User: Which surface does this nanobody cover on its target, a DUF4326 domain-containing protein from Micromonospora?

Target: MTATTTLPKRIQRRRVKGWRKPANTVIVDRTSHYGNPFKIADAIANGFADNEHDARKACLTAFDEWLDGEDDYSSVEPERRQRILDDLHLLAGKDLACPCAPGDPCHGDSLILRAAHLVVKAVTA

Starting nanobody: EVQLVESGGGVVQPGGSLRLSCAASGFSSDLYPMYWYRQAAGIERELIASINISGKTNYVDSVKGRFTISRDNSENTMYLQMNSLRAEDTGLYYCAKSSIPFGIDQGVDEGYAYWGQGTLVTVSS

Predicted complex (target, then binder):
């Protein structure tokens, strides 16, 4: 197929009767191994943030540092981190679904970029 | 590389004021809780003030009403305004960043913290 490719996007997974996962879409919320281990509720309970928006920013920052292999996160779900890294190529070219509202900070946006970057490195090798 | 550099310490008379700075590099200081500690001679470091990513501040009773923590995100710098200084405020003042995103209830764990080298405040009697 030589049709114009579209950039992968994050789509909102709706928890309503009748919602179906679109074609060419991967679920990346905490029902899959792609989920963010850093919980909004923990960020608020531990005093890092006072509201959900700032807590989402904290969780996204932690997710990125965790995947980057920062030493401070070495004891956080290391097997699941490795599984995400091993499977990252499977996300390339696919839309990613999570419950996050459009415009909210979300680890799904990070996964889209990381998968795209992986494809670029493979092509230039 | 995470670095924290304190400055603004000096000699001041009782009742005087000083403004300490904590210049951060290697990370965005508005994405992490930040802390001020002080250490008097022969005593362990004590937490005196904190600011979380939402801007909420907390102070120990001995400095509440006299000290104000703040942050300038455009300069990646945290401040401690110290007014009505007393002889017992004499000590080495450190800023700190937690290296653990969640699970720290009060201040930082020394094994998981980044610290500056400190700036000396002397309140002469």
């Amino acid at each position: 197929m030589t049709a114009t490719t579209t950039l992968p996007k994050r789509i909102q997974r709706r928890r309503v009767k009748g919602w179906r996962k679109p074609a060419n879409t991967v679920i990346v919320d905490r029902t899959s191994h792609y989920g963010n281990p850093f919980k909004i509720a923990d960020a608020i309970a531990n005093g890092f943030a006072d509201n959900e928006h700032d807590a989402r920013k904290a969780c996204l920052t932690a997710f990125d540092e965790w995947l980057d292999g920062e030493d401070d996160y070495s004891s956080v779900e290391p097997e699941r981190r490795q599984r995400i890294l091993d499977d990252l190529h499977l996300l390339a070219g696919k839309d990613l679904a999570c419950p996050c509202a459009p415009g909210d900070p979300c680890h799904g946006d990070s996964l889209i970029l990381r998968a795209a970057h992986l494809v670029v490195k493979a092509v230039t090798a | 590389e995470v670095q924290l550099v304190e400055s603004g310490g000096g000699v001041v008379q009782p009742g005087g004021s000083l403004r300490l700075s904590c210049a951060a590099s290697g990370f965005s200081s508005d994405l992490y809780p930040m802390y001020w500690y002080r250490q008097a001679a022969g005593i362990e470091r004590e937490l005196i003030a904190s600011i979380n990513i939402s801007g909420k501040t907390n102070y120990v009773d001995s400095v509440k009403g006299r000290f104000t923590i703040s942050r300038d995100n455009s300069e990646n710098t945290m401040y401690l305004q110290m007014n009505s200084l007393r002889a017992e405020d004499t000590g080495l003042y450190y800023c700190a960043k937690s290296s653990i995103p969640f699970g720290i209830d009060q201040g930082v764990d020394e094994g998981y913290a980044y610290w500056g080298q400190g700036t000396l405040v002397t309140v002469s009697s």

Advisor: It covers a patch of helices and loops where acidic side chains border hydrophobic ones. Binder CDR1 meets target Phe48, Thr61 and Glu65, CDR2 lies along target Gly47 to Asp50 and reaches Asp54, and CDR3 touches target Phe38, Asp42, Ala43 and Asp72. Numbering is sequential along each chain, with no antibody scheme. However plausible, all these structures and binding effects are computed rather than measured. Each candidate is compared with the template, the best design so far.

User: Could Lys56→Tyr, Ser99→Met and Pro101→Lys cost the binder some of its grip?

Advisor: Yes, the predicted grip loosens greatly. In the template, binder Lys56 rests against target Asp50, Ser99 meets target Asp72, and Pro101 grazes target Phe48. The candidate has no reliable placement, so its contacts cannot show which substitution is responsible. The template stays.

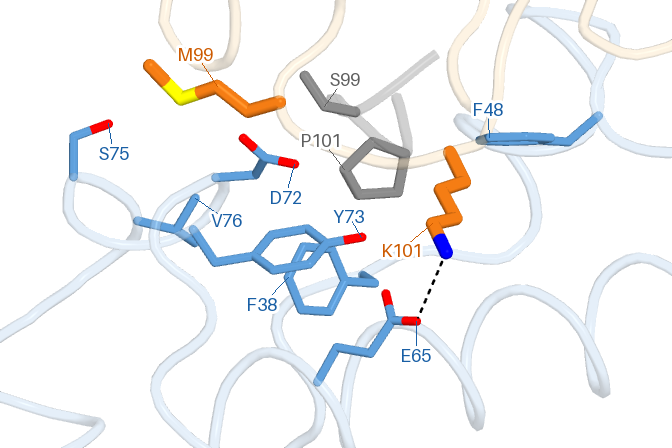
Pro101→Lys and Ser99→Met near target Phe48 and Asp72, with old side chains gray, new ones orange and target residues blue. These views use one predicted model apiece and draw its polar contacts as dashes; the text counts only contacts that most of the models share.

User: Characterise the binding outcome of Pro101→Ala with Phe102→Val.

Advisor: Essentially unchanged binding is predicted, so neither is kept. Binder Ala101 trades a faint touch on target Phe48 for packing on Thr61 and Ala62 and a backbone hydrogen bond to Tyr73. Binder Val102 retains target Phe38 and Ala43, loses Asp42, and adds Phe48, Ala58 and Cys59. This patch apparently accepts a smaller hydrophobic side chain, at least alongside binder Ala101.

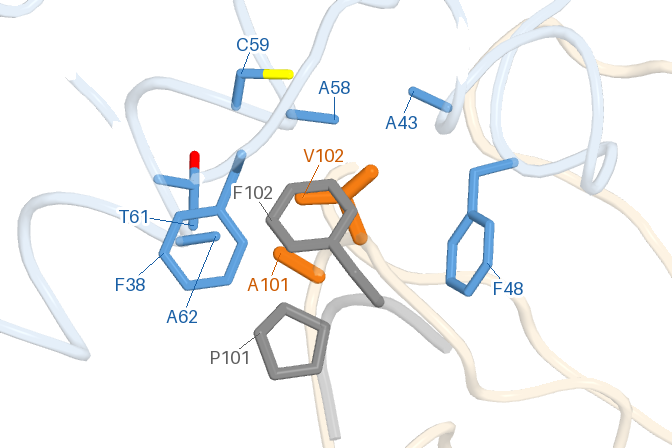
Phe102→Val and Pro101→Ala near target Phe38, Phe48 and Ala62, with the old binder overlaid on the new pose.

User: So if I introduce Pro33→Glu, does binding go down?

Advisor: Yes, predicted binding drops steeply. Binder Pro33 sits against target Phe48, while the glutamate candidate finds no dependable pose. A flexible, charged side chain probably suits that aromatic surface much less than a compact nonpolar ring. Proline stays.

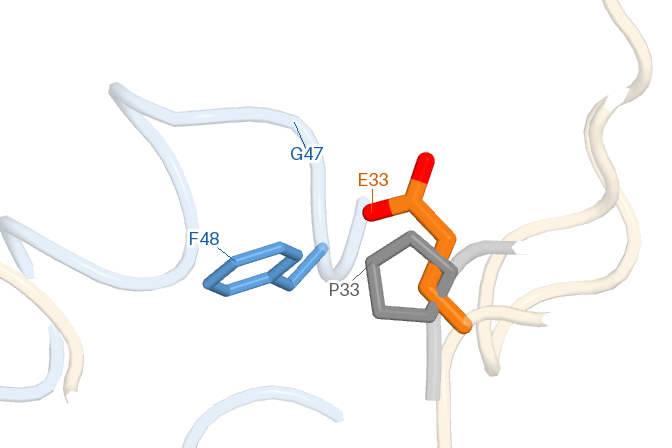
Pro33→Glu beside target Gly47 and Phe48.

User: If the template acquires Ser99→Glu, which direction does binding move?

Advisor: Far downward, the prediction says. Binder Ser99 lies against target Asp72, and with glutamate the binding arrangement becomes uncertain. Repulsion between neighbouring carboxylates is a likely cause, though extra length could also matter. Serine stays.

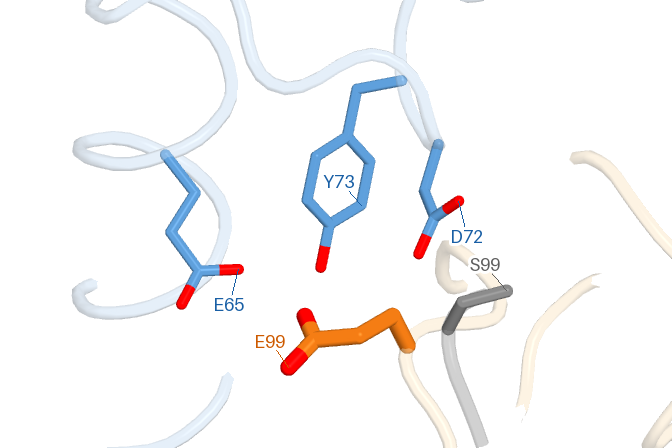
Ser99→Glu near target Glu65, Asp72 and Tyr73.

User: Could Ile53→Val, Ile100→Leu and Phe102→Arg weaken the binder's hold?

Advisor: Yes, the modelled hold is much weaker, and all three are dropped. Binder Ile53 hydrogen-bonds backbone to backbone with target Phe48 and nestles among Phe48, Ala49, Asp54 and Ala58. Binder Ile100 brushes target Phe48, while Phe102 covers target Phe38, Asp42 and Ala43. The candidate has no trustworthy pose. Arginine may bring charge into a largely nonpolar spot, but its effect is not isolated.

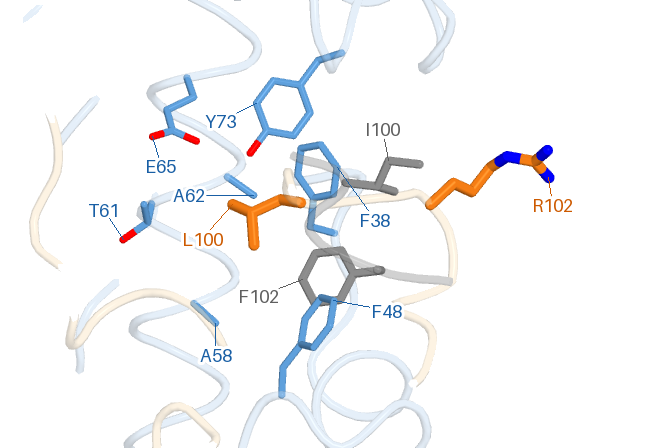
Phe102→Arg and Ile100→Leu overlaid on the template's pose near target Phe38 and Phe48.

User: Characterise the outcome of Lys56→Tyr with Gly103→Tyr.

Advisor: Severely impaired binding is predicted, so the template stands. Binder Lys56 contacts target Asp50, and Gly103 just reaches target Asn46. The tyrosine candidate cannot be placed with confidence. Removing a positive charge beside an aspartate could hurt, as could replacing a flexible glycine with a bulky ring.

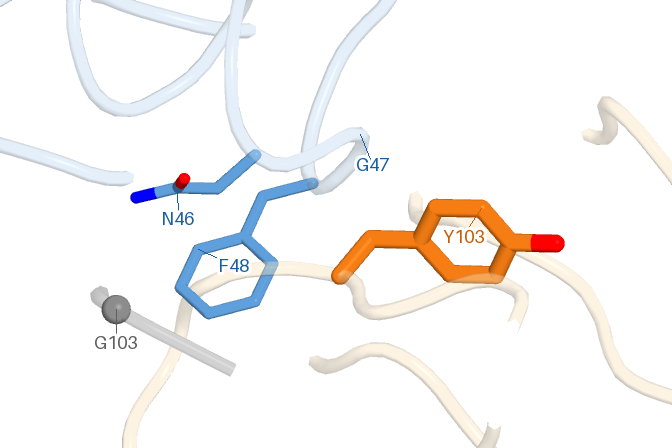
Gly103→Tyr overlaid on the template's pose near target Asn46, Gly47 and Phe48.

User: If I introduce Lys56→Arg and Gly103→Ile, does binding go down?

Advisor: No, predicted binding goes up, and this candidate becomes the template. Binder Arg56 keeps lysine's packing against target Asp50 and adds a salt bridge to it. Binder Ile103 has no stable target contact. Arginine's broad guanidinium group pairs well with a carboxylate, making the bridge a plausible explanation, although isoleucine could contribute through loop shape.

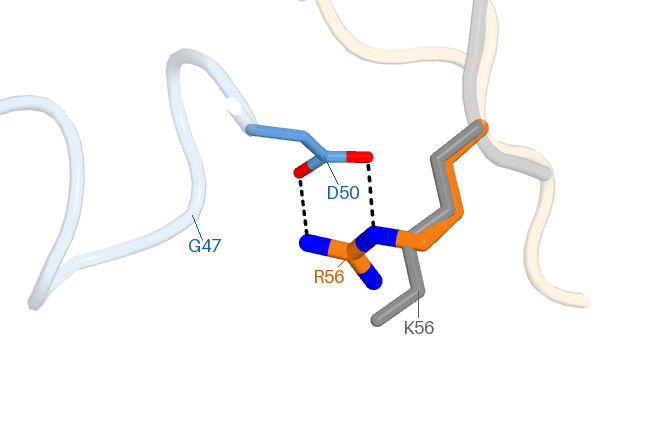
Lys56→Arg beside target Gly47 and Asp50.

User: Suppose this template acquires Leu31→His, Ser98→Phe and Ile104→Asn. Where does binding move?

Advisor: Sharply downward in the prediction, so none carries forward. Binder Leu31 skims target Thr61, Ser98 has no consistent partner, and Ile104 leans on target Asn46 and Phe48. No reliable complex emerges afterwards. Lost hydrophobic packing or crowding within CDR3 could be responsible, but the three effects cannot be separated.

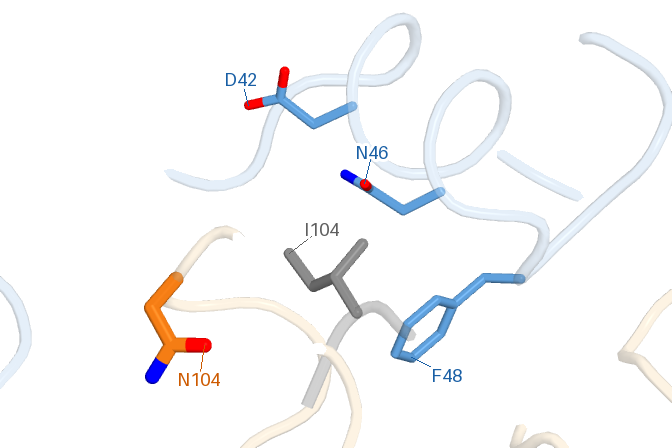
Ile104→Asn overlaid on the template's pose near target Asp42, Asn46 and Phe48.

User: Could Leu31→Thr, Ser54→Lys and Ile104→Ser cost some grip?

Advisor: Yes, a great deal of predicted grip, and the template stays. Binder Ser54 hydrogen-bonds to the target's Asp50 backbone and to its Asp54. Lysine may be too long for that niche despite its complementary charge. The candidate also replaces the nonpolar side chains near target Thr61 and Phe48, and its pose is too uncertain to assign blame.

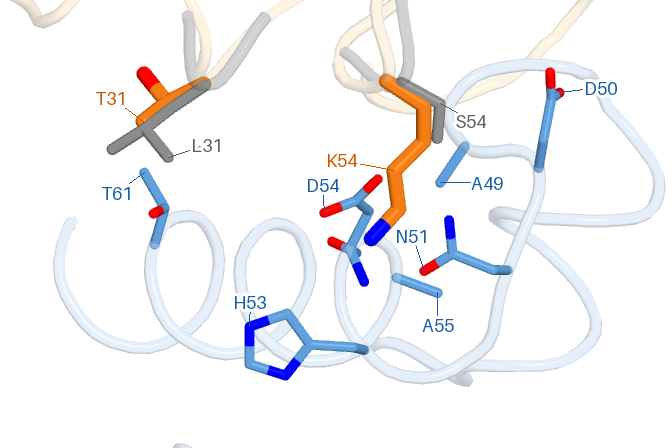
Ser54→Lys and Leu31→Thr overlaid on the template's pose near target Asp50, Asp54 and Thr61.

User: Characterise binding after Lys97→Ile with Ile100→Leu.

Advisor: Impaired, as computed, so both are discarded. Binder Ile100 sits against target Phe48 and Ala62, with a backbone hydrogen bond to Tyr73. Leucine instead lies against target Asp72 and Tyr73 without that bond, suggesting that side-chain branching helps seat the loop. Binder position 97 has no lasting target contact either way, though it could act indirectly.

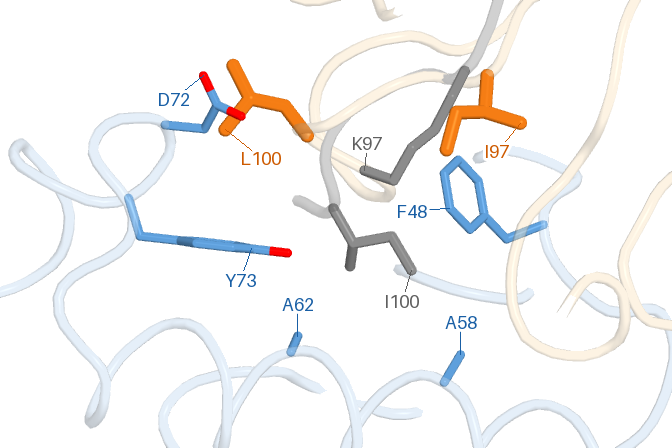
Ile100→Leu and Lys97→Ile with target Phe48, Ala62, Asp72 and Tyr73.

User: So if I introduce Arg56→Tyr alone, does binding go down?

Advisor: Yes, it is predicted to fall a long way. Tyrosine cannot reproduce the salt bridge from binder Arg56 to target Asp50, and the pose becomes unreliable. Both earlier candidates carrying Tyr56 also fare badly, consistent with a preference for positive charge here. Arginine stays.

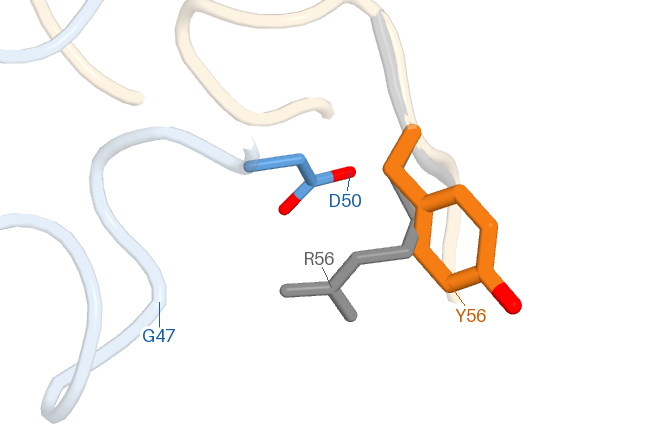
Arg56→Tyr overlaid on the template's pose beside target Gly47 and Asp50.

User: With Pro33→Val, Ile53→Trp and Tyr114→Val, which way would binding move?

Advisor: Steeply downward is the expectation, so the template holds. Binder Pro33 meets target Phe48, Ile53 fits against target Ala49, Asp54 and Ala58, and Tyr114 touches and hydrogen-bonds to target Asp72. The candidate lacks a credible pose. Tryptophan may be too large, and valine lacks tyrosine's hydroxyl, but no single cause is established.

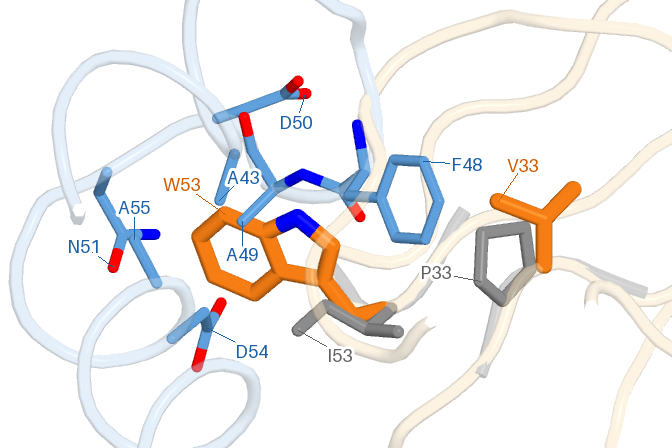
Ile53→Trp and Pro33→Val overlaid on the template's pose near target Phe48, Ala49 and Asp54.

User: Could Leu31→Asp loosen the grip?

Advisor: Yes, the computed grip loosens greatly, so leucine stays. Binder Leu31 only grazes target Thr61, and Asp31 only grazes target Lys57. These contacts do not explain so large a loss. Adding negative charge near an acidic surface is one possibility.

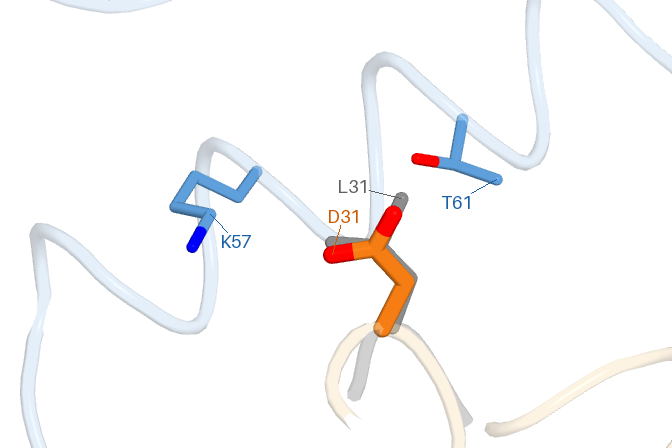
Leu31→Asp near target Lys57 and Thr61.

User: Characterise the outcome of Arg56→Lys with Ile103→Val.

Advisor: Weaker predicted binding, and neither is kept. Binder Lys56 still touches target Asp50 but loses the salt bridge, while neither residue at binder position 103 makes steady contact. This again suggests that arginine helps, although these two positions have again changed together.

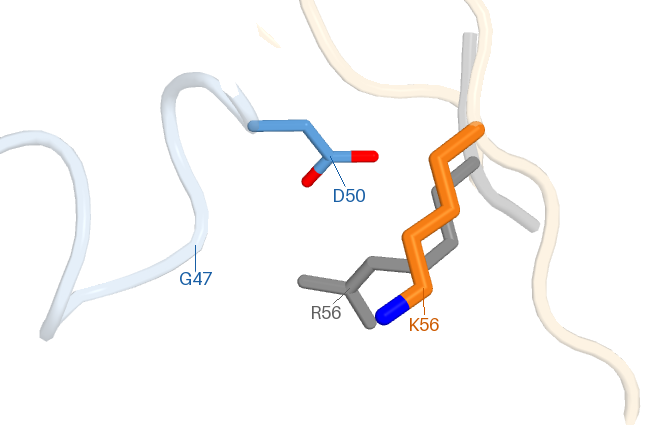
Arg56→Lys beside target Gly47 and Asp50.

User: If I introduce Ser98→Pro, Ile100→Val and Pro101→Ala, does binding drop?

Advisor: No, predicted binding rises, and all three enter the template. Binder Pro98 reaches target Phe48, where serine has no regular partner. Binder Val100 keeps target Ala62 but gives up Phe48 and the bond to Tyr73. Binder Ala101 merely brushes target Tyr73 and Val76, whereas proline presses on Phe38 and Tyr73.

Elsewhere, binder Phe102 gains target Phe48, Ile103 gains target Phe38 and Asp42, and Ile53 loses target Ala49. Relocating a proline may reshape CDR3 so that its neighbours fit better, but the credit belongs to the set.

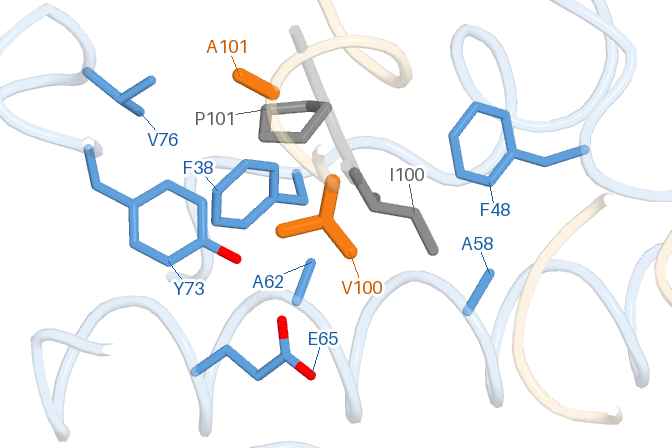
Ile100→Val and Pro101→Ala near target Phe48, Ala62, Tyr73 and Val76.

User: Suppose the template now acquires Ile103→Asn. Which direction does binding move?

Advisor: Probably nowhere; the prediction stays about flat, and isoleucine remains. Binder Ile103 contacts target Phe38, Asp42, Ala43, Phe48 and Ala58, with a backbone hydrogen bond to Asn46. Asparagine only skims target Phe48. The pose shifts: binder Pro33 and Ile53 lose packing on target Phe48, Ile53 regains target Ala49, and Val100 moves from target Ala62 to Glu70 and Asp72. The new contacts may offset the losses.

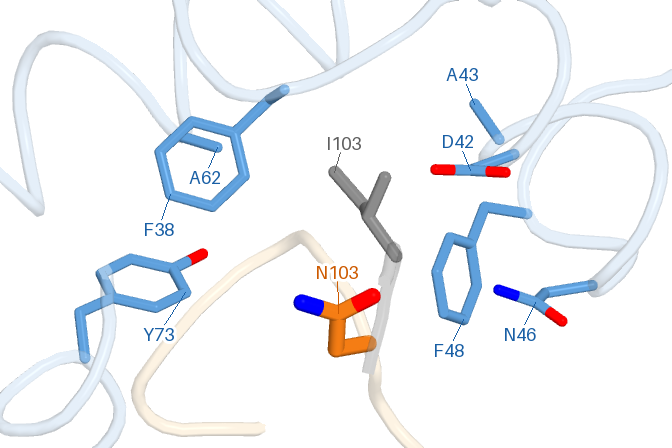
Ile103→Asn near target Phe38, Asp42, Asn46 and Phe48.

User: Could Ile104→Pro cost the binder some grip?

Advisor: No, the modelled grip tightens, and proline joins the template. Binder Ile104 touches target Phe38 and Val76; proline keeps Phe38 and adds a backbone hydrogen bond to target Asn46. As the pose shifts, binder Leu31 gains target Lys57, Val100 exchanges target Ala62 for Glu70 and Asp72, and Ile103 leaves target Phe38 and Asp42. Proline's restricted backbone may hold CDR3 in a favorable shape.

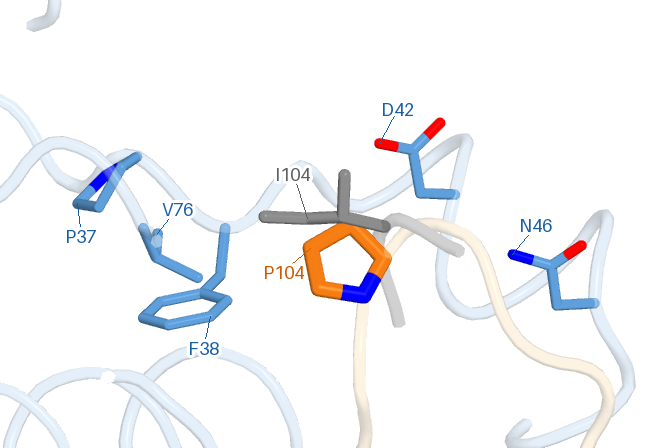
Ile104→Pro near target Phe38, Asn46 and Val76.

User: Characterise the binding outcome of Asp105→Glu.

Advisor: About the same predicted binding, so aspartate stays. Either binder residue makes only glancing contact with target Asn46. Lengthening the side chain while keeping its charge seems to matter little at this edge.

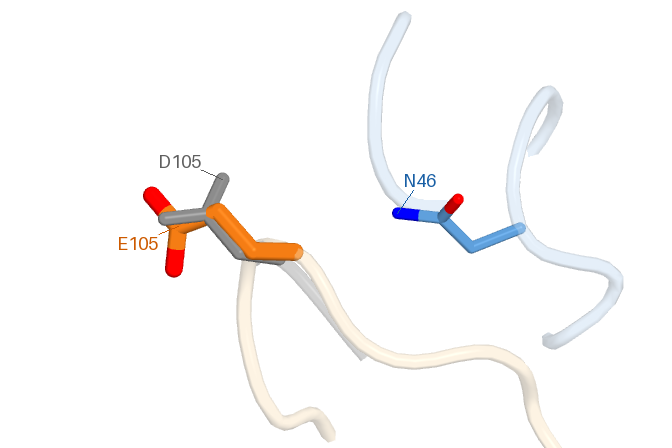
Asp105→Glu beside target Asn46.

User: Which design is best overall?

Advisor: The one carrying Lys56→Arg, Ser98→Pro, Ile100→Val, Pro101→Ala, Gly103→Ile and Ile104→Pro. It is predicted to bind far better than the starting nanobody, with a confidently modelled interface.

Final nanobody: EVQLVESGGGVVQPGGSLRLSCAASGFSSDLYPMYWYRQAAGIERELIASINISGRTNYVDSVKGRFTISRDNSENTMYLQMNSLRAEDTGLYYCAKPSVAFIPDQGVDEGYAYWGQGTLVTVSS

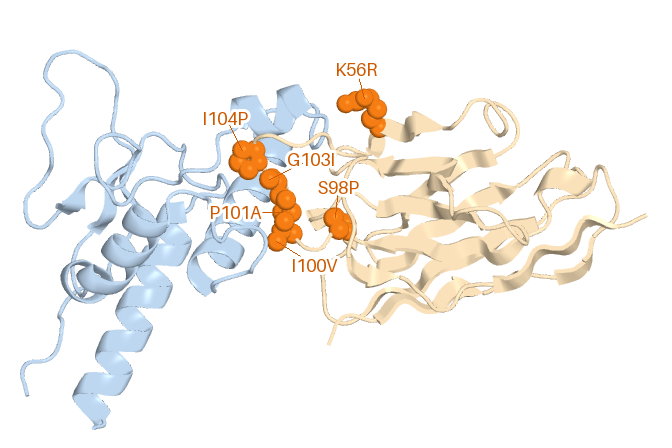
The whole final complex, with the target pale blue, the binder pale orange and side chains that differ from the start as orange spheres.

User: What does this target want from a binder?

Advisor: The predictions favor nonpolar cover for target Phe48 and its neighbours, supplied by binder Pro33, Ile53, Phe102 and Val108. Around that centre they favor well-placed polar partners: binder Asn52, Ser54 and Arg56 at target Asp50, Ser54 also at target Asp54, Tyr32 at target Glu65, and a small, neutral Ser99 at target Asp72.

In the binder's CDR3, they favor Pro98, Val100 and Ala101 as a set, plus Pro104 against target Phe38. Asparagine at 103, glutamate at 105, and valine at 102 alongside Ala101 are each tolerated where tried.

They disfavor acidic side chains at binder positions 31, 33 and 99, and tyrosine at 56. Extra bulk at 53, positive charge at 54 or 102, and polar residues at 104 also look risky, though that evidence comes only from combined substitutions.